# Design review: a nanobody against a Bifidobacterium phage protein

The target was an HK97 gp10 family phage protein from Bifidobacterium.

Target sequence: MGGRGAASGVGNNGKPYGSEYRTLLQVDNIKFVERRDGRSTTAPIETRSENRIYATIRKDNGQMHSISIMRDGKVRTQIDYQDHYGLGPHTHEWTYPGTKVVRGKPRPMTAEERNLFDKVNEEYRRFRSGS

Starting nanobody, numbered sequentially along the chain: QVQLVETGGGLVQAGGSLRLSCAASGRISEDYAIAWFRQAPGTEREFVALIVTEFIRLYADSVKGRFVISRDNDKNMAYLQMNSLKSEDTAIYYCGAKGGPFNVRNFGPEDVDYWGQGTQVTVSS

Computed backbone of the complex, before any changes:
């Protein structure tokens, strides 16, 4: 669920990113991460790093979960690998009105998002076991 | 603090197979990537294979399709299955452990935090 974390929404009150996610490897400005708790498939909402892209991997099966494009320490654009209502991979915009955290409705990827999506998939395929 | 011990080396005919094991004497958590390197006389240690999770593995081009890296975190073990061995695979093979994040494009011996003592693999023609 992309709502508020264990703390307040925007803040998660500075909850350290590293306490919830493990960085597996990095390629350029893309960090491939997984949740330390293998039962959850959530993706990072906040980061201290500027200009960061997170590629979140499902710990239980190694599949791609989402790509999160961060700006000003928060997720703004999330490419979701789940097939929602036959949409295939798609994008959600994230906004932060006041103290709320809002994950927008799915929309098609832009050309730039598709280029990033393809790059992440190509890089990950090189490492995925069985490829 | 982690100590690593390699076993399974030996003499094998070209085309044969060997399985190397790397036993850890400390807890190897999921936070450690495990790598194999090798070194022939007069050369520097060269990357062979890396495993980050059971789903994320990387191989040197020279061994792709022939070698398989694996790990068993419950037993604190990592393995390198080497098939279709060639004389140029002759080397001392070292396992290593790397904690923390790393840049996969530049991964080399200088990035490894803990090394084993090595095990000799000799491939005869």
């Amino acid at each position: 669920m992309g709502g508020r974390g264990a703390a307040s929404g925007v803040g998660n009150n500075g909850k350290p990113y590293g306490s919830e996610y493990r960085t597996l490897l990095q390629v350029d400005n893309i960090k491939f991460v997984e949740r330390r708790d293998g039962r959850s498939t959530t993706a990072p909402i906040e980061t201290r790093s500027e200009n960061r892209i997170y590629a979140t991997i499902r710990k239980d099966n190694g599949q791609m979960h989402s790509i999160s494009i961060m700006r000003d320490g928060k997720v703004r654009t999330q490419i979701d690998y789940q097939d929602h209502y036959g949409l295939g991979p798609h994008t959600h915009e994230w906004t932060y009105p006041g103290t709320k955290v809002v994950r927008g409705k799915p929309r098609p990827m832009t050309a730039e998002e598709r280029n990033l999506f393809d790059k992440v998939n190509e890089e990950y395929r090189r490492f995925r076991s069985g490829s | 603090q982690v100590q690593l011990v390699e076993t399974g080396g030996g003499l094998v005919q070209a085309g044969g197979s060997l399985r190397l094991s790397c036993a850890a004497s400390g807890r190897i958590s999921e936070d450690y990537a495990i790598a194999w390197f090798r070194q022939a006389p007069g050369t520097e240690r060269e990357f062979v294979a890396l495993i980050v999770t059971e789903f994320i593995r990387l191989y040197a081009d020279s061994v792709k399709g022939r070698f398989v890296i694996s790990r068993d975190n419950d037993k604190n073990m990592a393995y390198l299955q080497m098939n279709s061995l060639k004389s140029e695979d002759t080397a001392i093979y070292y396992c290593g452990a790397k904690g923390g994040p790393f840049n996969v494009r530049n991964f080399g011996p200088e990035d490894v935090d803990y090394w084993g003592q090595g095990t000799q693999v000799t491939v005869s023609s």

Every structure and binding outcome here came from prediction, not measurement.

Step 1. The first swaps were I56->V + V104->M. The binder's I56, in CDR2, had touched target L24, L25, Y124 and F127; V104, in CDR3, had touched F127 and hydrogen-bonded backbone to backbone with Q26. In silico, affinity improved greatly over the start, and this variant became the running best. V56 lost target L24, while M104 kept valine's contacts, spread across target L25, Q26, V27, F32 and E123, and bonded to R126 through its backbone. Methionine may have filled this largely hydrophobic patch better, but neither swap was tried alone.

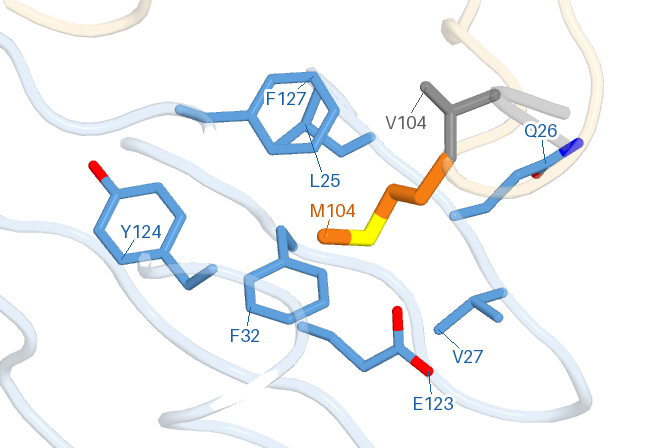
V104->M beside target L25, V27, F32 and F127, with the old side chain gray, the new one orange and target residues blue. Each close-up shows one of several predicted models, with close polar atoms joined by dashes; the discussion ignores those that don't recur across predictions.

Step 2. R105->E replaced a CDR3 arginine that lay against target V27, near K119, and formed salt bridges with D28 and E123. The prediction made it a severe setback. No reliable pose emerged, plausibly because those target acids repelled the glutamate.

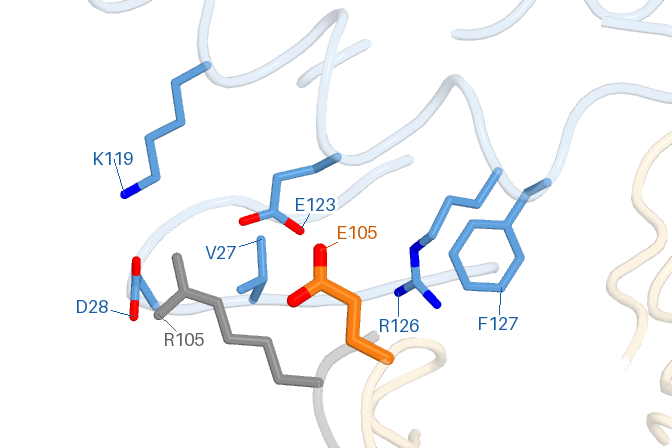
R105->E laid onto the earlier pose, near target D28, K119 and E123.

Step 3. T53->N changed a CDR2 residue resting on target L24. It left the binder far less potent than the running best in the model. N53 hydrogen-bonded to target E34 instead, apparently a poor exchange for nonpolar contact with the leucine.

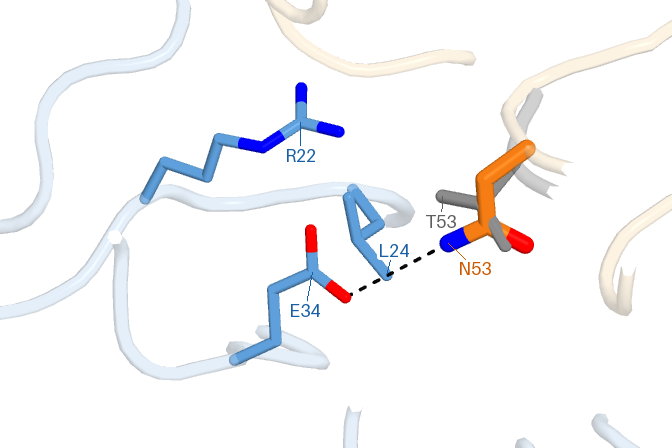
T53->N with target R22, L24 and E34.

Step 4. F55->S + M104->E replaced the CDR2 ring lying on the target's D60, N61 and G62 loop, and the methionine beside target L25, F32 and F127. Computed affinity fell far below the running best. The binder could not be placed with confidence. Losing the ring or pushing a charge into a hydrophobic patch could each have been responsible.

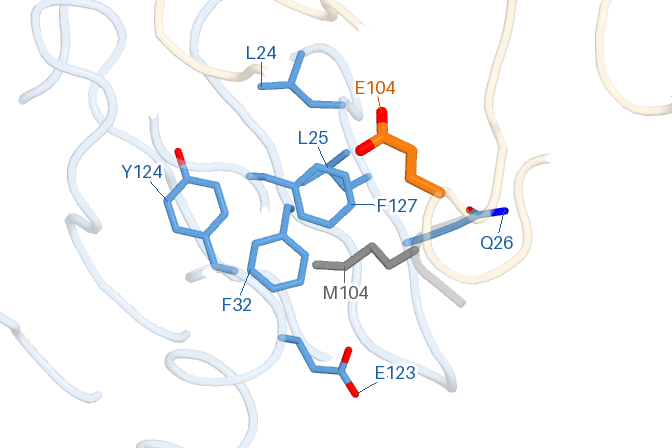
M104->E laid onto the earlier pose, among target L25, F32, E123 and F127.

Step 5. F55->N + F102->W altered the same ring and a CDR3 residue that touched target L25 and F127 while pairing with the backbone of L24 and Q26. The pair was predicted to be a major setback. N55 bonded to the target's K59 backbone, W102 retained only L24, and the pose shifted, with V56 leaving target L25 and Y124. Tryptophan may have been too bulky, though its effect could not be separated from that of N55.

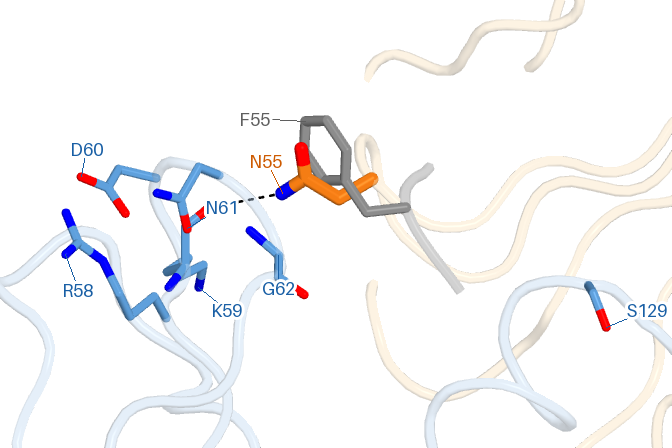
F55->N beside target K59, D60, N61 and G62.

Step 6. R57->K changed a CDR2 residue that paired with the backbone of target F127 and hydrogen-bonded to S129. The binder was expected to be about as potent as the running best. K57 kept the pairing but lost the S129 bond, and binder Y59 met target G130. The arginine side chain therefore seemed dispensable.

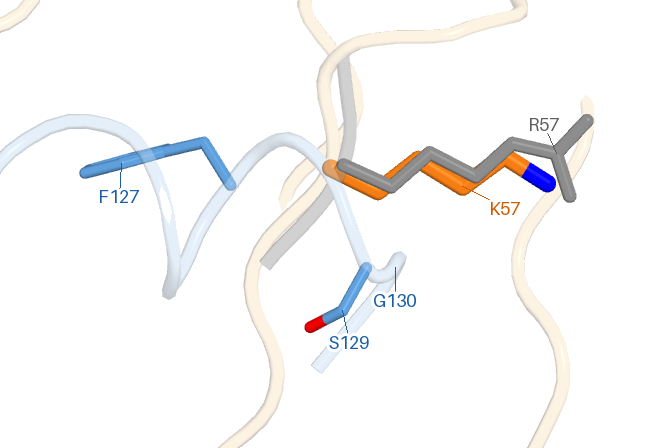
R57->K with target F127, S129 and G130.

Step 7. P101->V replaced a CDR3 proline seated against target T23 and Q26. In silico, affinity declined sharply relative to the running best. V101 touched the same residues, but backbone hydrogen bonds from F102 to target L24 and from M104 to target R126 disappeared. Proline's rigidity had probably held the loop in shape for them.

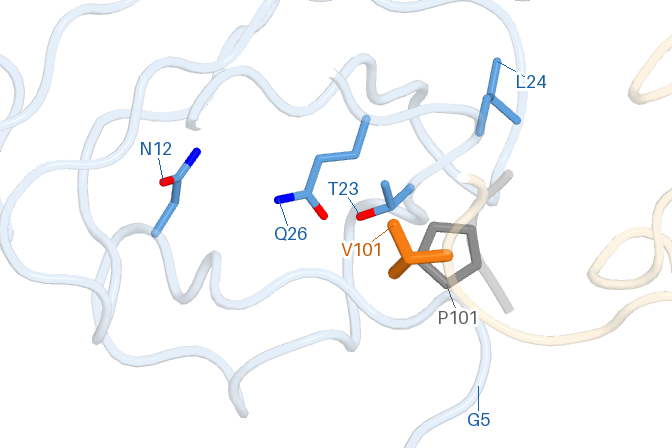
P101->V near target T23, L24 and Q26.

Step 8. R105->H revisited the arginine bridging target D28 and E123. By prediction, it was a wash, and arginine stayed. H105 lay against target V27 and E123 and hydrogen-bonded to the latter, suggesting that a neutral polar contact could stand in for the salt bridges.

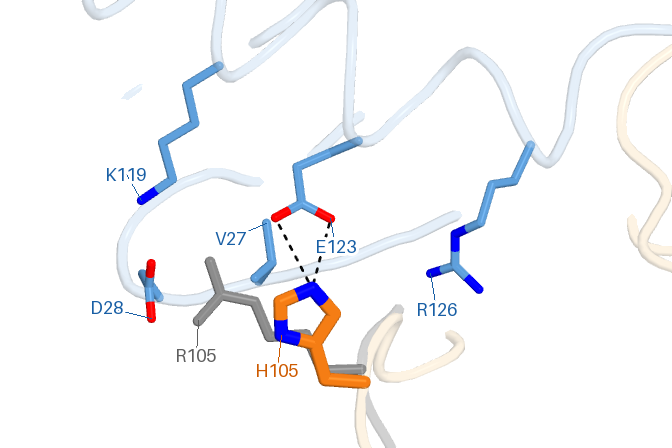
R105->H with target V27, D28 and E123.

Step 9. V52->F + R57->L changed a CDR2 valine on target L24 and the arginine bonded to target F127 and S129. Together they rendered the modelled binder much less potent than the running best. F52 still touched L24 and L57 kept the backbone pairing, but V56 and F102 lost target F127, and P101 lost Q26. The larger ring may have crowded the interface, although neither swap was isolated.

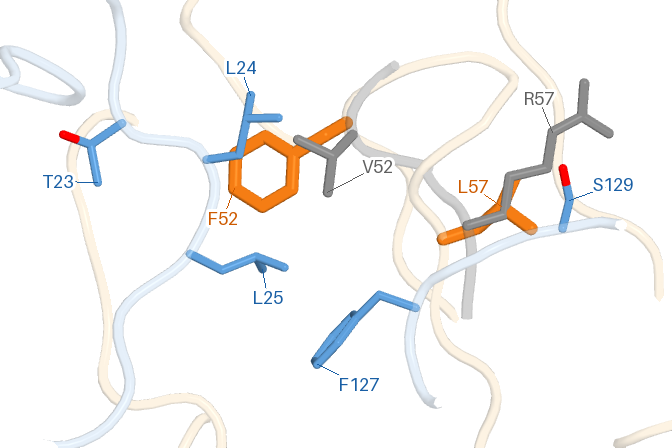
V52->F + R57->L with target L24, F127 and S129.

Step 10. F102->I replaced the ring touching target L25 and F127, at the position paired with the L24 and Q26 backbone. Computed affinity improved, and this variant became the running best. I102 preserved the pairing and the L25 contact while giving up F127. No new contact of its own explained the gain; a beta-branched residue may have favored the extended backbone that strand pairing needs.

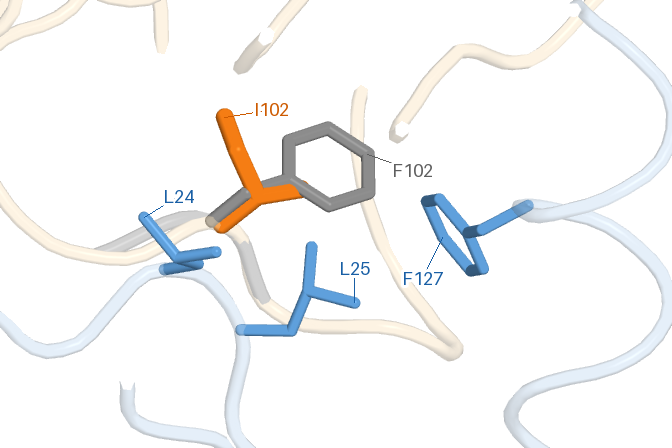
F102->I with target L24, L25 and F127.

Step 11. I102->V shortened the side chain now resting on target L25. The model rated it a wash, so isoleucine remained. V102 made the same contacts, consistent with branching mattering more than length.

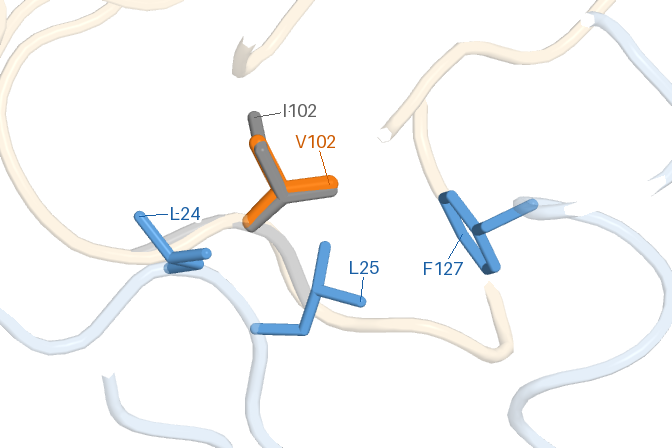
I102->V with target L24, L25 and F127.

Step 12. V56->P + R57->I altered the valine against target L25, Y124 and F127, and its neighbor paired with the F127 backbone. The binder was predicted to be far less potent than the running best. No dependable pose was found. Proline might have distorted this stretch of CDR2, but isoleucine could also have contributed.

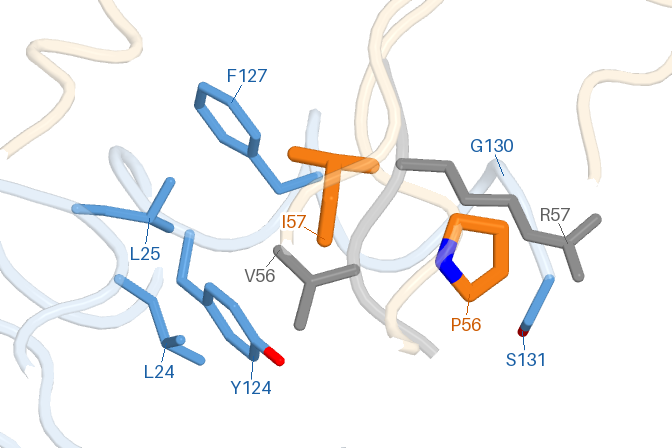
V56->P + R57->I laid onto the earlier pose, near target L25, Y124 and F127.

Step 13. E54->V changed a CDR2 residue with no consistent target contact. In silico, affinity was on par with the running best, and the swap was not kept. V54 only grazed target S129, so the position seemed peripheral. Binder E30 gained a salt bridge to target R22 without evident benefit.

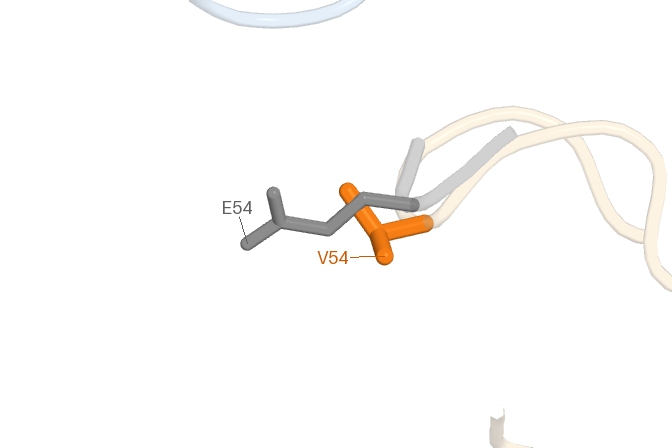
E54->V, with no target residue close enough to draw.

Step 14. V56->F + R105->H replaced the valine on target L25, Y124 and F127 and the arginine bridging D28 and E123. The combination was a large predicted setback. F56 reached target L24, I57, G62 and R128, but H105 merely brushed R126. Binder R57 lost its backbone pairing, and L58 came off target R126 and F127. Since histidine had been tolerated in step 8, on a slightly different design, crowding by F56 was the likelier cause.

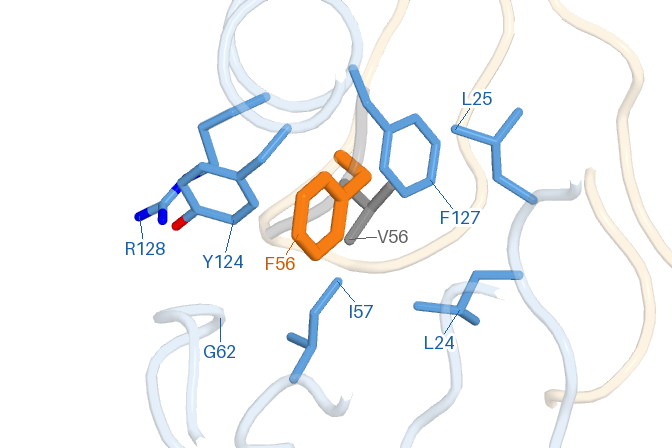
V56->F among target L24, I57, G62, Y124, F127 and R128.

Step 15. D31->Y + M104->I changed a CDR1 aspartate salt-bridged to target R22 and R36, and the methionine in the patch around target F32. They rendered the binder less potent than the running best in the prediction. Y31 leaned on R22 without the salt bridges, while I104 kept methionine's packing partners but lost the bond to target R126. Either loss could have mattered.

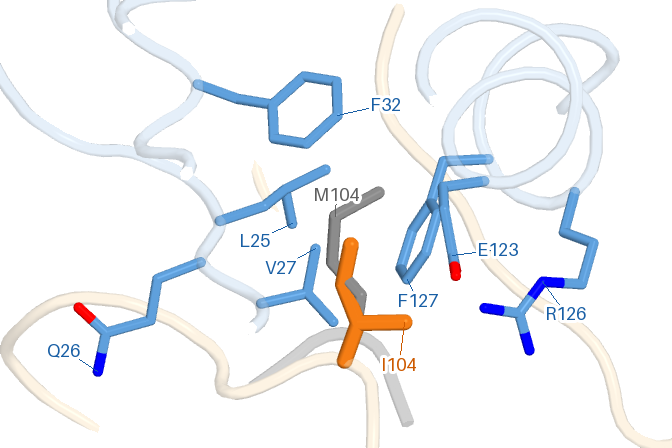
M104->I with target L25, V27, F32, R126 and F127.

Step 16. M104->R replaced only the methionine, which had spanned target L25, Q26, V27, F32, E123 and F127. Computed affinity declined relative to the running best. R104 scarcely reached Q26, P101 lost that same target residue, and R105 lost its contact with target V27. The patch apparently could not accommodate a long, charged side chain.

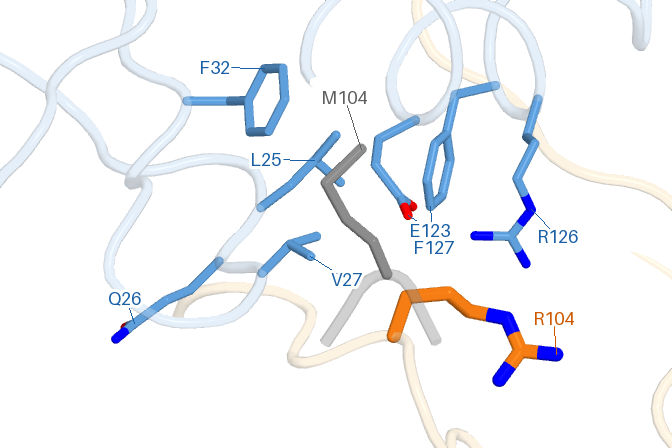
M104->R with target L25, Q26, V27, F32 and F127.

The best design overall came from step 10 and carried I56->V + F102->I + V104->M. It was predicted to bind far better than the start, with a confidently modelled interface.

Final sequence: QVQLVETGGGLVQAGGSLRLSCAASGRISEDYAIAWFRQAPGTEREFVALIVTEFVRLYADSVKGRFVISRDNDKNMAYLQMNSLKSEDTAIYYCGAKGGPINMRNFGPEDVDYWGQGTQVTVSS

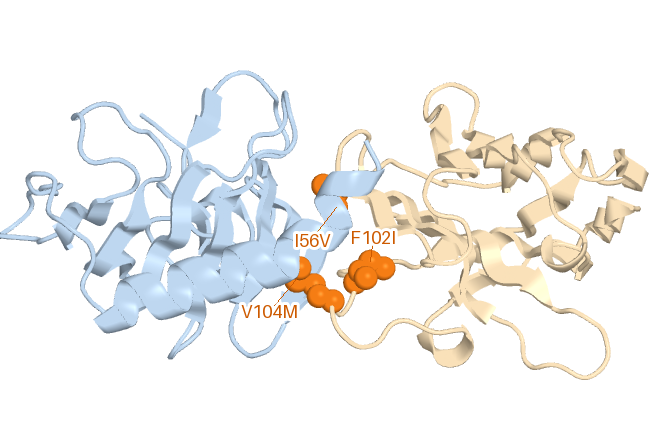
The final complex, with the target pale blue, the binder pale orange and side chains that differ from the start as orange spheres.

The predictions favored a binder that gripped the target's L24 to V27 strand and the helix bearing E123, Y124 and F127. In CDR3, that meant proline at 101, isoleucine or valine at 102 and methionine at 104, with the backbones of 102 and 104 paired to the strand. Position 105, facing the target's acids, accepted arginine or histidine.

In CDR2, the favored design had compact V52 and T53 on target L24, V56 between strand and helix, and the backbone of 57 paired with target F127. Lysine at 57 and valine at 54 were tolerated. F55 on the target's loop and CDR1's D31 opposite its arginines seemed worth keeping, though neither was changed alone.

The predictions argued against acid at 105, charge at 104, asparagine at 53 and valine in place of P101. Less certainly, because the evidence came from paired swaps, they disfavored aromatic bulk at 52 or 56, proline at 56 and tryptophan at 102.